Interviewer: How does a nanobody grip a site where greasy side chains lie among charged ones and exposed backbone? The target is a clostridial epoxyqueuosine reductase.

Target sequence: MASNAEILKEKIIEWGASKVAFANAGDYLPAYFKNLKYAVSIAVRLSDAIIDEIKDAPTHTYFHHYKAVNALIDNITLRASLLIQDWGYLAAAIPASQTVKTSEDLYTGIFQHKTAANLSGLGWIGKSGLLITPEYGPRVRLGTILTDMELPGTEDIHNTDCKGCNICKIACPAMAITGKNWYKGVQRSEIIDAEACSKYMNTNFKHIGRGSVCGICMNVCPHGKNINKRKMERV

Starting nanobody: QVQLVESGGGLVQAGGSLRLSCAASGITLSSFYNAWYRQDPGKQRALVARISEGGSTGYDDSVKGRFTISRDNAKNTVHLQMNSLKPEDTAVYYCNAVYPSDRGEYWGQGTQVTVSS

Predicted starting complex, target first:
């Protein structure tokens, strides 16, 4: 007999997610969700063809693609939360598109999709500030469901695996990336100048999604390109 | 074999100018991100200026308005025009080229810039 956790994982993949992992998110949740101490973290892979077209600026195609993938994530997390509810548990789907004031520490501020993804082992936090998966690099969008249904999860925090790579630092037109490796307890300002990044987009990319998207650091990350090239050897 | 060779460093009085050049062989610089870094004694190299393969430039706040990065594709060189130099600009300056894949990163040997009061 498959467990609820196994059935849930299979359904989420069937519904279009690329990865699913579980976490015991207990101490990292906002106060109003304290009774929902388990997290389901999902990733949906982005289109390499679309990301590869990002050069010195985002594209209209990238803006629409990321919105479409966020809508898919919202569909998946809703369906997963309803399934968990049908099994007799509480579940809250976190909106794929969050407008949050990001804290200086990933694990002590407002809960973020990256928090659940890192805690569950989906990936590490890169020098770019993005969640980097082994399979797709940073070329994912993330979703989260919070639940009181017990999941076979971890609370292991995974430190960065960027090592000595600095391509995102030199590629960033805002020069917002410091090149320091992420670790638990590091302040976000030591990794990325989020204000410089946001200001650059608002000034230079206003005509695409009102300056809400970039994607240059995502495009250049070798973890998103090397994995694809190794796996796409074709006739 | 890939080589990046810097030139144009030297001693200059405050308020003066220098033009650094980096000549590349074994690679085509316009296919790479190109950058200038500088390193004070006992410190890590700091990114000063960068230029993308498409020509988009960026500068550290400490040099913005005074330094200009440029690339001459025909000569396969990248340059750093440094104006209104200050004693705190004293450093070894390094040319850097990075390909946006796993093909690697290349460094020059460095050139000393010394700005006297």
């Amino acid at each position: 007999m498959a467990s609820n956790a196994e059935i849930l994982k299979e359904k989420i993949i069937e519904w279009g997610a690329s990865k699913v992992a579980f976490a015991n998110a207990g101490d990292y949740l906002p106060a109003y969700f304290k009774n929902l101490k388990y997290a389901v973290s999902i990733a949906v892979r982005l289109s390499d063809a679309i990301i590869d077209e990002i050069k010195d600026a985002p594209t209209h195609t990238y803006f629409h693609h990321y919105k479409a993938v966020n809508a898919l994530i919202d569909n998946i997390t809703l369906r997963a939360s309803l399934l968990i509810q049908d099994w007799g548990y509480l579940a809250a789907a976190i909106p794929a598109s969050q407008t949050v004031k990001t804290s200086e520490d990933l694990y002590t501020g407002i809960f973020q999709h990256k928090t659940a993804a890192n805690l569950s082992g989906l990936g590490w936090i890169g020098k770019s500030g993005l969640l980097i998966t082994p399979e797709y690099g940073p070329r994912v969008r993330l979703g989260t469901i919070l639940t009181d249904m017990e999941l076979p999860g971890t609370e292991d925090i995974h430190n960065t695996d960027c090592k000595g790579c600095n391509i995102c630092k030199i590629a960033c037109p805002a020069m917002a990336i410091t090149g320091k490796n992420w670790y638990k307890g590091v302040q976000r300002s030591e990794i990325i100048d989020a204000e410089a990044c946001s200001k650059y987009m608002n000034t230079n990319f206003k005509h695409i999604g009102r300056g809400s998207v970039c994607g240059i650091c995502m495009n250049v990350c070798p973890h998103g390109k090397n994995i694809n090239k190794r796996k796409m050897e074709r006739v | 074999q890939v080589q990046l060779v810097e030139s144009g460093g030297g001693l200059v009085q405050a308020g003066g100018s220098l033009r650094l050049s980096c000549a590349a062989s074994g690679i085509t610089l316009s296919s790479f991100y190109n950058a200038w870094y500088r390193q004070d004694p006992g410190k890590q190299r700091a990114l000063v200026a960068r230029i993308s393969e498409g020509g988009s430039t960026g500068y550290d706040d400490s040099v913005k308005g005074r330094f200009t990065i440029s690339r001459d594709n025909a000569k396969n060189t990248v340059h750093l025009q440094m104006n209104s130099l200050k004693p705190e600009d004293t450093a070894v300056y390094y040319c850097n080229a990075v390909y946006p894949s796993d093909r690697g990163e290349y460094w020059g040997q460095g050139t000393q810039v010394t700005v006297s009061s």

Designer: It must cover the nonpolar surface while finding partners for the polar groups. All structures and binding effects here are model predictions, not experimental findings. Numbering runs sequentially along each chain, without an antibody scheme.

Initially, binder Y33, A35 and V98 gather around target I170, and framework L47 rests against target K169 and M175. Binder R50 hydrogen-bonds to the target backbone at I170 and A171, and binder S52 to target D56. Each step is compared with the baseline, the best design so far.

Interviewer: What does S52T/G54R do in CDR2?

Designer: It is predicted to diminish binding sharply. R54 forms a salt bridge with target D56, but position 52 loses its hydrogen bond to that residue, and binder R50 leaves target M175. The new charge pair may not repay those losses, though neither substitution is tested alone.

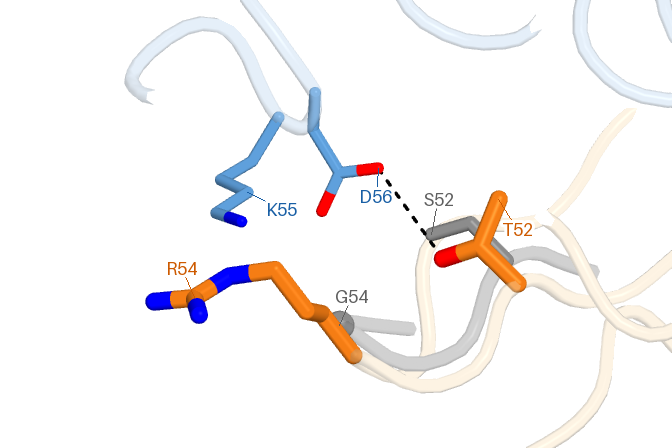
S52T/G54R near target K55 and D56, with old side chains gray, new ones orange and target residues blue. Throughout, dashed lines are the polar contacts of just the one model drawn; the description keeps to bonds found in a majority of the models.

Interviewer: And R50I/S52A/Y99V, spanning CDR2 and CDR3?

Designer: That variant is far less likely to bind, by the model, which finds no reliable placement for it. Isoleucine and alanine side chains cannot make the hydrogen bonds of R50 and S52, a plausible cause. Y99 only grazed target I167, but its share is unknown.

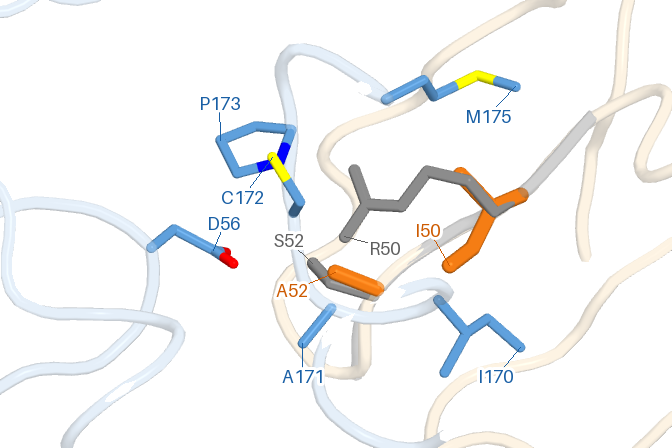
R50I and S52A laid onto the earlier pose, near target D56, I170 and A171.

Interviewer: What about S56R in CDR2?

Designer: It ranks lower. Serine sat against target D56, whereas arginine hydrogen-bonds to that residue's backbone and to target Y200, and reaches P173 and F205. These added contacts don't explain the decline; perhaps pinning down a long, flexible side chain costs too much.

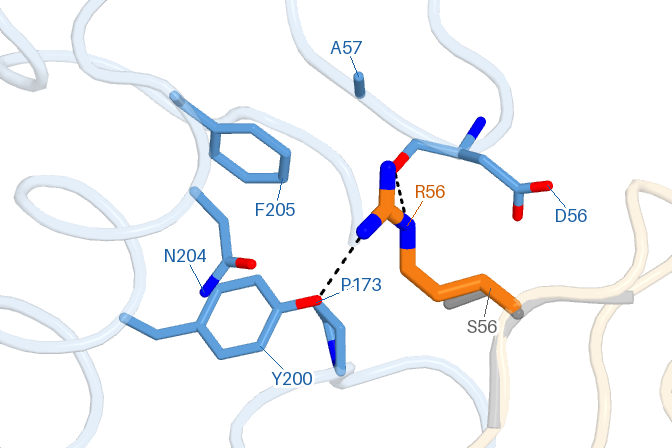
S56R with target D56, P173, Y200 and F205.

Interviewer: How does S101E fare in CDR3?

Designer: Predicted binding is essentially unchanged. Serine brushed target P222, while glutamate forms a salt bridge with target K225. Competition from water may leave that pairing little net value.

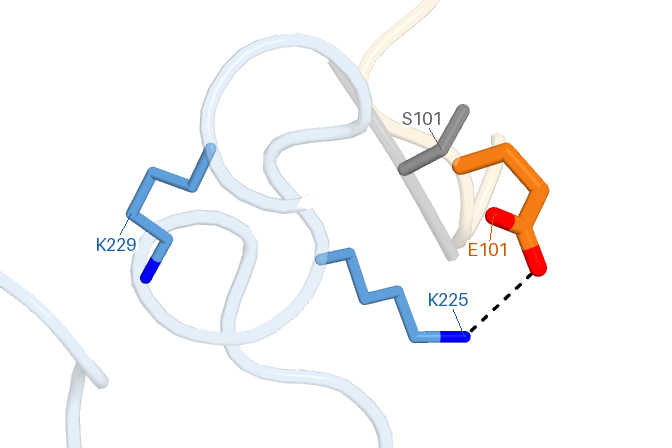
S101E with target K225 and K229.

Interviewer: And R103A, further along that loop?

Designer: It ranks about level. Arginine had no lasting target contact, and alanine only skims target C165, I167 and P222. The starting design remains the baseline.

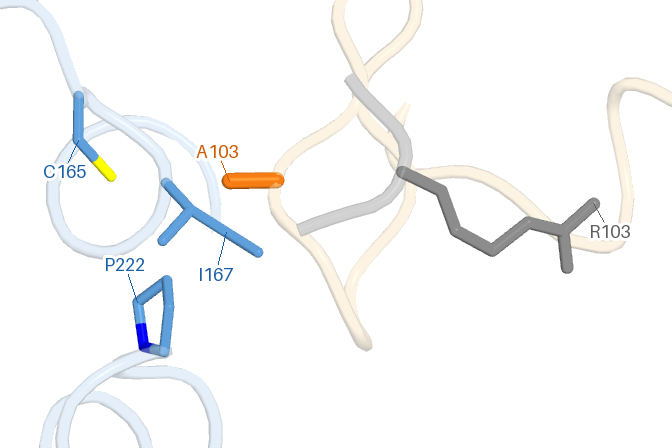
R103A near target C165, I167 and P222, with the old binder laid onto the new pose.

Interviewer: What comes of S31T/P100V, in CDR1 and CDR3?

Designer: The pair is predicted to boost binding and becomes the baseline. Proline at 100 only grazed target I167, V220 and K225; valine settles against all three. Neither residue at 31 holds a target contact. Better nonpolar packing is the likely reason, although the substitutions aren't separated.

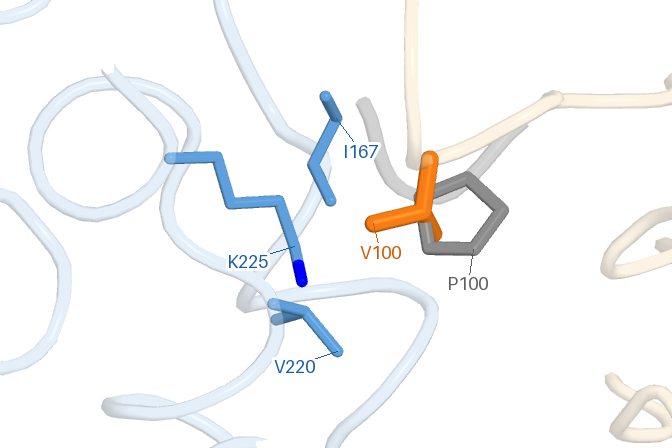
P100V with target I167, V220 and K225.

Interviewer: Suppose we add Y33L/S56Y, in CDR1 and CDR2?

Designer: That gives a much poorer predicted binder. L33 still meets target I170 and A171, and Y56 still meets target D56, but binder A35 loses touch with I170. Removing a broad ring at 33 or adding one at 56 could disturb the fit; this pair cannot tell us which.

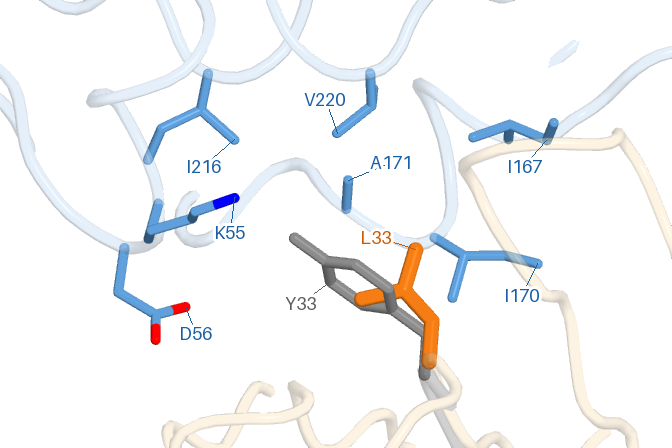
Y33L with target I170, A171 and V220.

Interviewer: What happens with G58P in CDR2?

Designer: It is predicted to destabilize the complex. Proline presses on target P173 and M175, which glycine hardly reached. Binder R50 gains packing on target A171 but loses M175, and binder L47 loses target K169. A side chain here may crowd its neighbours out of position.

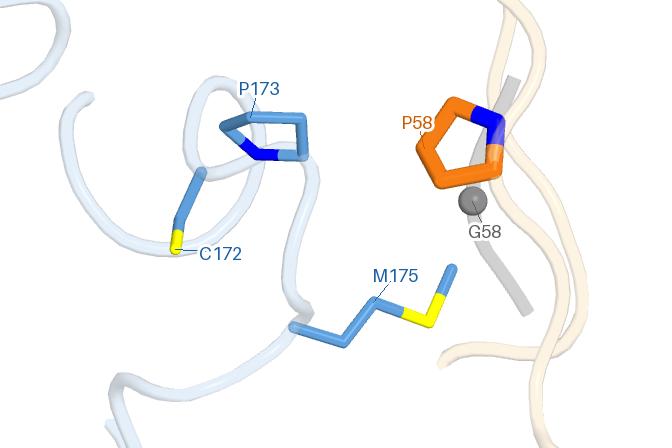
G58P with target C172, P173 and M175.

Interviewer: What about S56V?

Designer: It ranks higher and is carried forward. Valine lies against target D56 just as serine did, so the contacts offer no clear explanation. Given the arginine result, a compact side chain may suit this spot, and valine's branched shape could steady the local backbone.

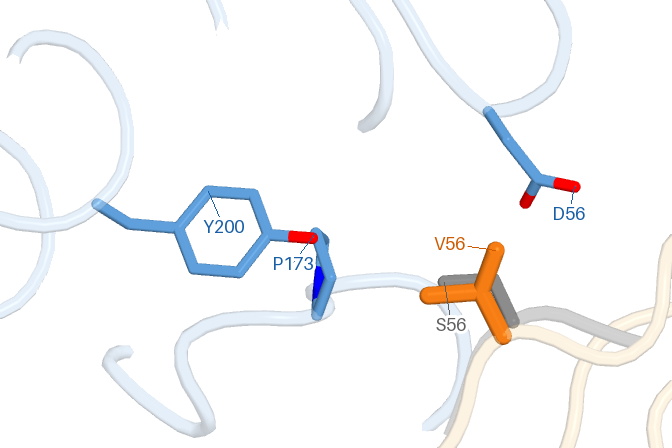
S56V with target D56, P173 and Y200.

Interviewer: And N34V/E53P/S101E, one in each CDR?

Designer: Together they are predicted to stabilize the complex, and all three join the baseline. E101 again pairs with target K225, where serine now had no lasting contact. Position 34 still only brushes target I170, and 53 has no persistent partner. Since S101E alone was neutral earlier, the gain may involve loop shaping by the other two, but none can claim the credit.

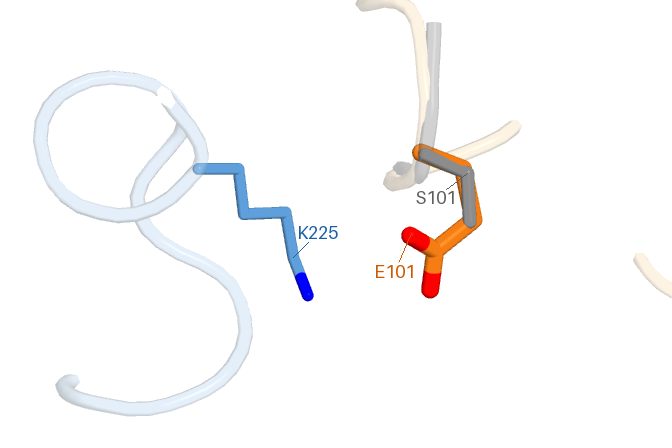
S101E with target K225.

Interviewer: How does Y33I/S52R/Y59R do, across CDR1 and CDR2?

Designer: By the model, it is much less likely to bind, and no trustworthy pose emerges. It replaces the ring covering target I170, A171 and V220, the serine bonded to target D56, and a tyrosine skimming target M175. The first two look more consequential, but that is inference.

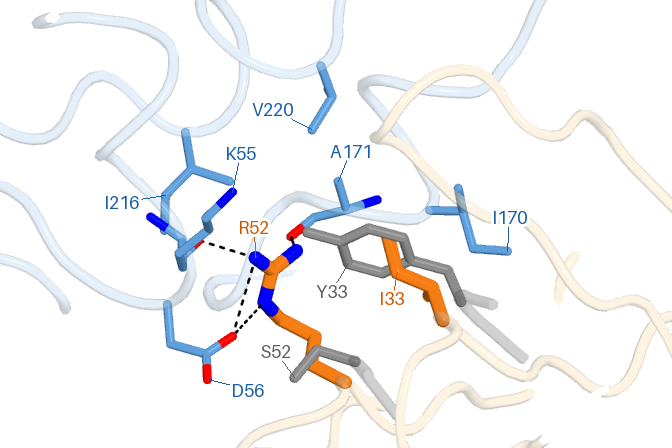
Y33I and S52R near target D56, I170, A171 and V220.

Interviewer: What does G58D do?

Designer: It ranks far lower. Aspartate pushes against target P173 and M175, where glycine made only slight contact. As with proline, space seems short, and placing a charge against those nonpolar residues probably adds a penalty.

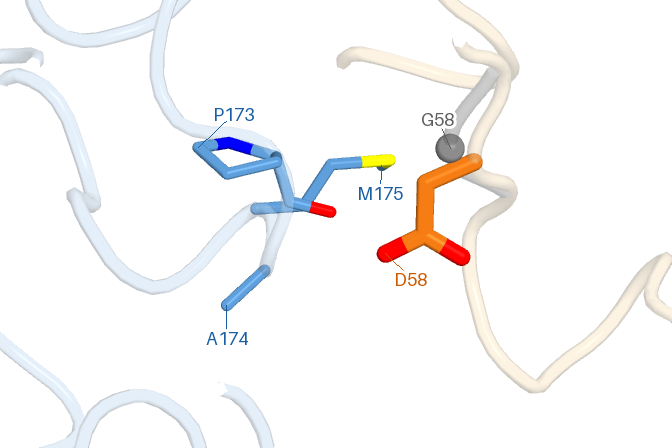
G58D with target P173, A174 and M175.

Interviewer: And Y59L next door?

Designer: Predicted binding holds about steady, so the baseline stays. Tyrosine and leucine both merely graze target M175, suggesting the ring matters little here.

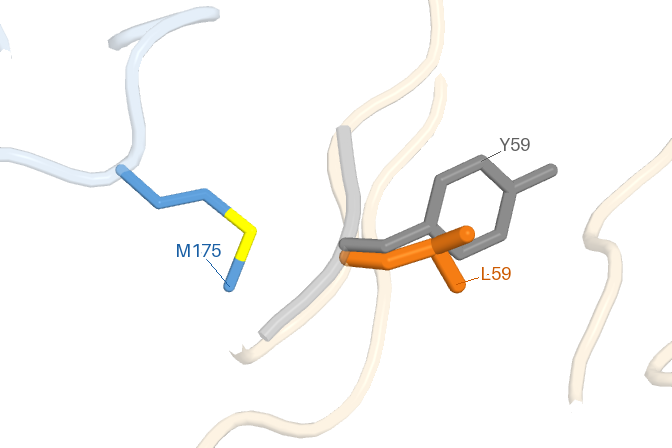
Y59L with target M175.

Interviewer: What about E101D/R103A/G104A in CDR3?

Designer: It ranks much the same and isn't adopted. D101 keeps the salt bridge to target K225. R103, which by now lies against target I167 and P222, gives way to an alanine that retains only P222. Position 104 has no stable contact either way. This stretch appears tolerant.

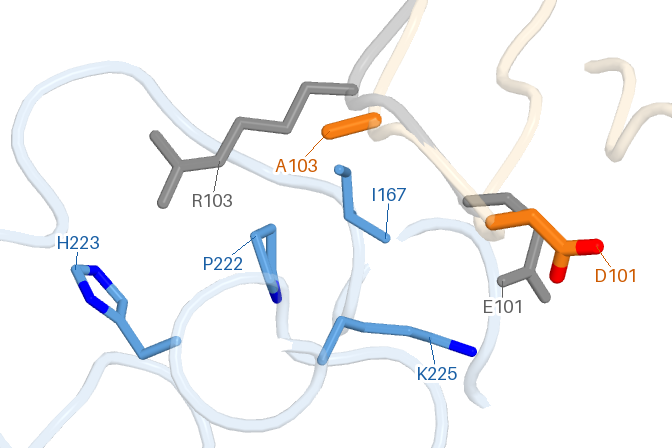
E101D and R103A with target I167, P222 and K225.

Interviewer: Which design comes out best overall?

Designer: The one carrying S31T/N34V/E53P/S56V/P100V/S101E. It is a far better predicted binder than the start, with a confidently modelled interface.

Final sequence: QVQLVESGGGLVQAGGSLRLSCAASGITLSTFYVAWYRQDPGKQRALVARISPGGVTGYDDSVKGRFTISRDNAKNTVHLQMNSLKPEDTAVYYCNAVYVEDRGEYWGQGTQVTVSS

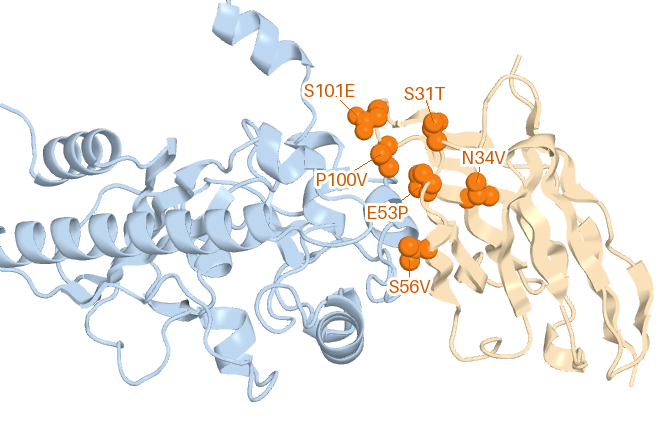
The final complex, target pale blue and binder pale orange, with side chains that differ from the start as orange spheres.

Interviewer: So what does this target want from a binder?

Designer: The predictions favor nonpolar cover for target I167, I170, A171 and V220, supplied by binder Y33, A35, V98 and V100, with L47 against target K169 and M175. They favor keeping two hydrogen-bond donors: R50 for the target backbone at I170 and A171, and small S52 for target D56. Every variant replacing Y33, R50 or S52 ranks far lower, though always alongside other substitutions.

Compact valine is preferred at binder position 56 and glycine at 58. An acid at 101 can pair with target K225 but shows no predicted gain alone, and 59 and 103 accept the replacements tried. The predictions argue against bulk at 56, proline or a negative charge at 58, and trading established hydrogen bonds for new contacts.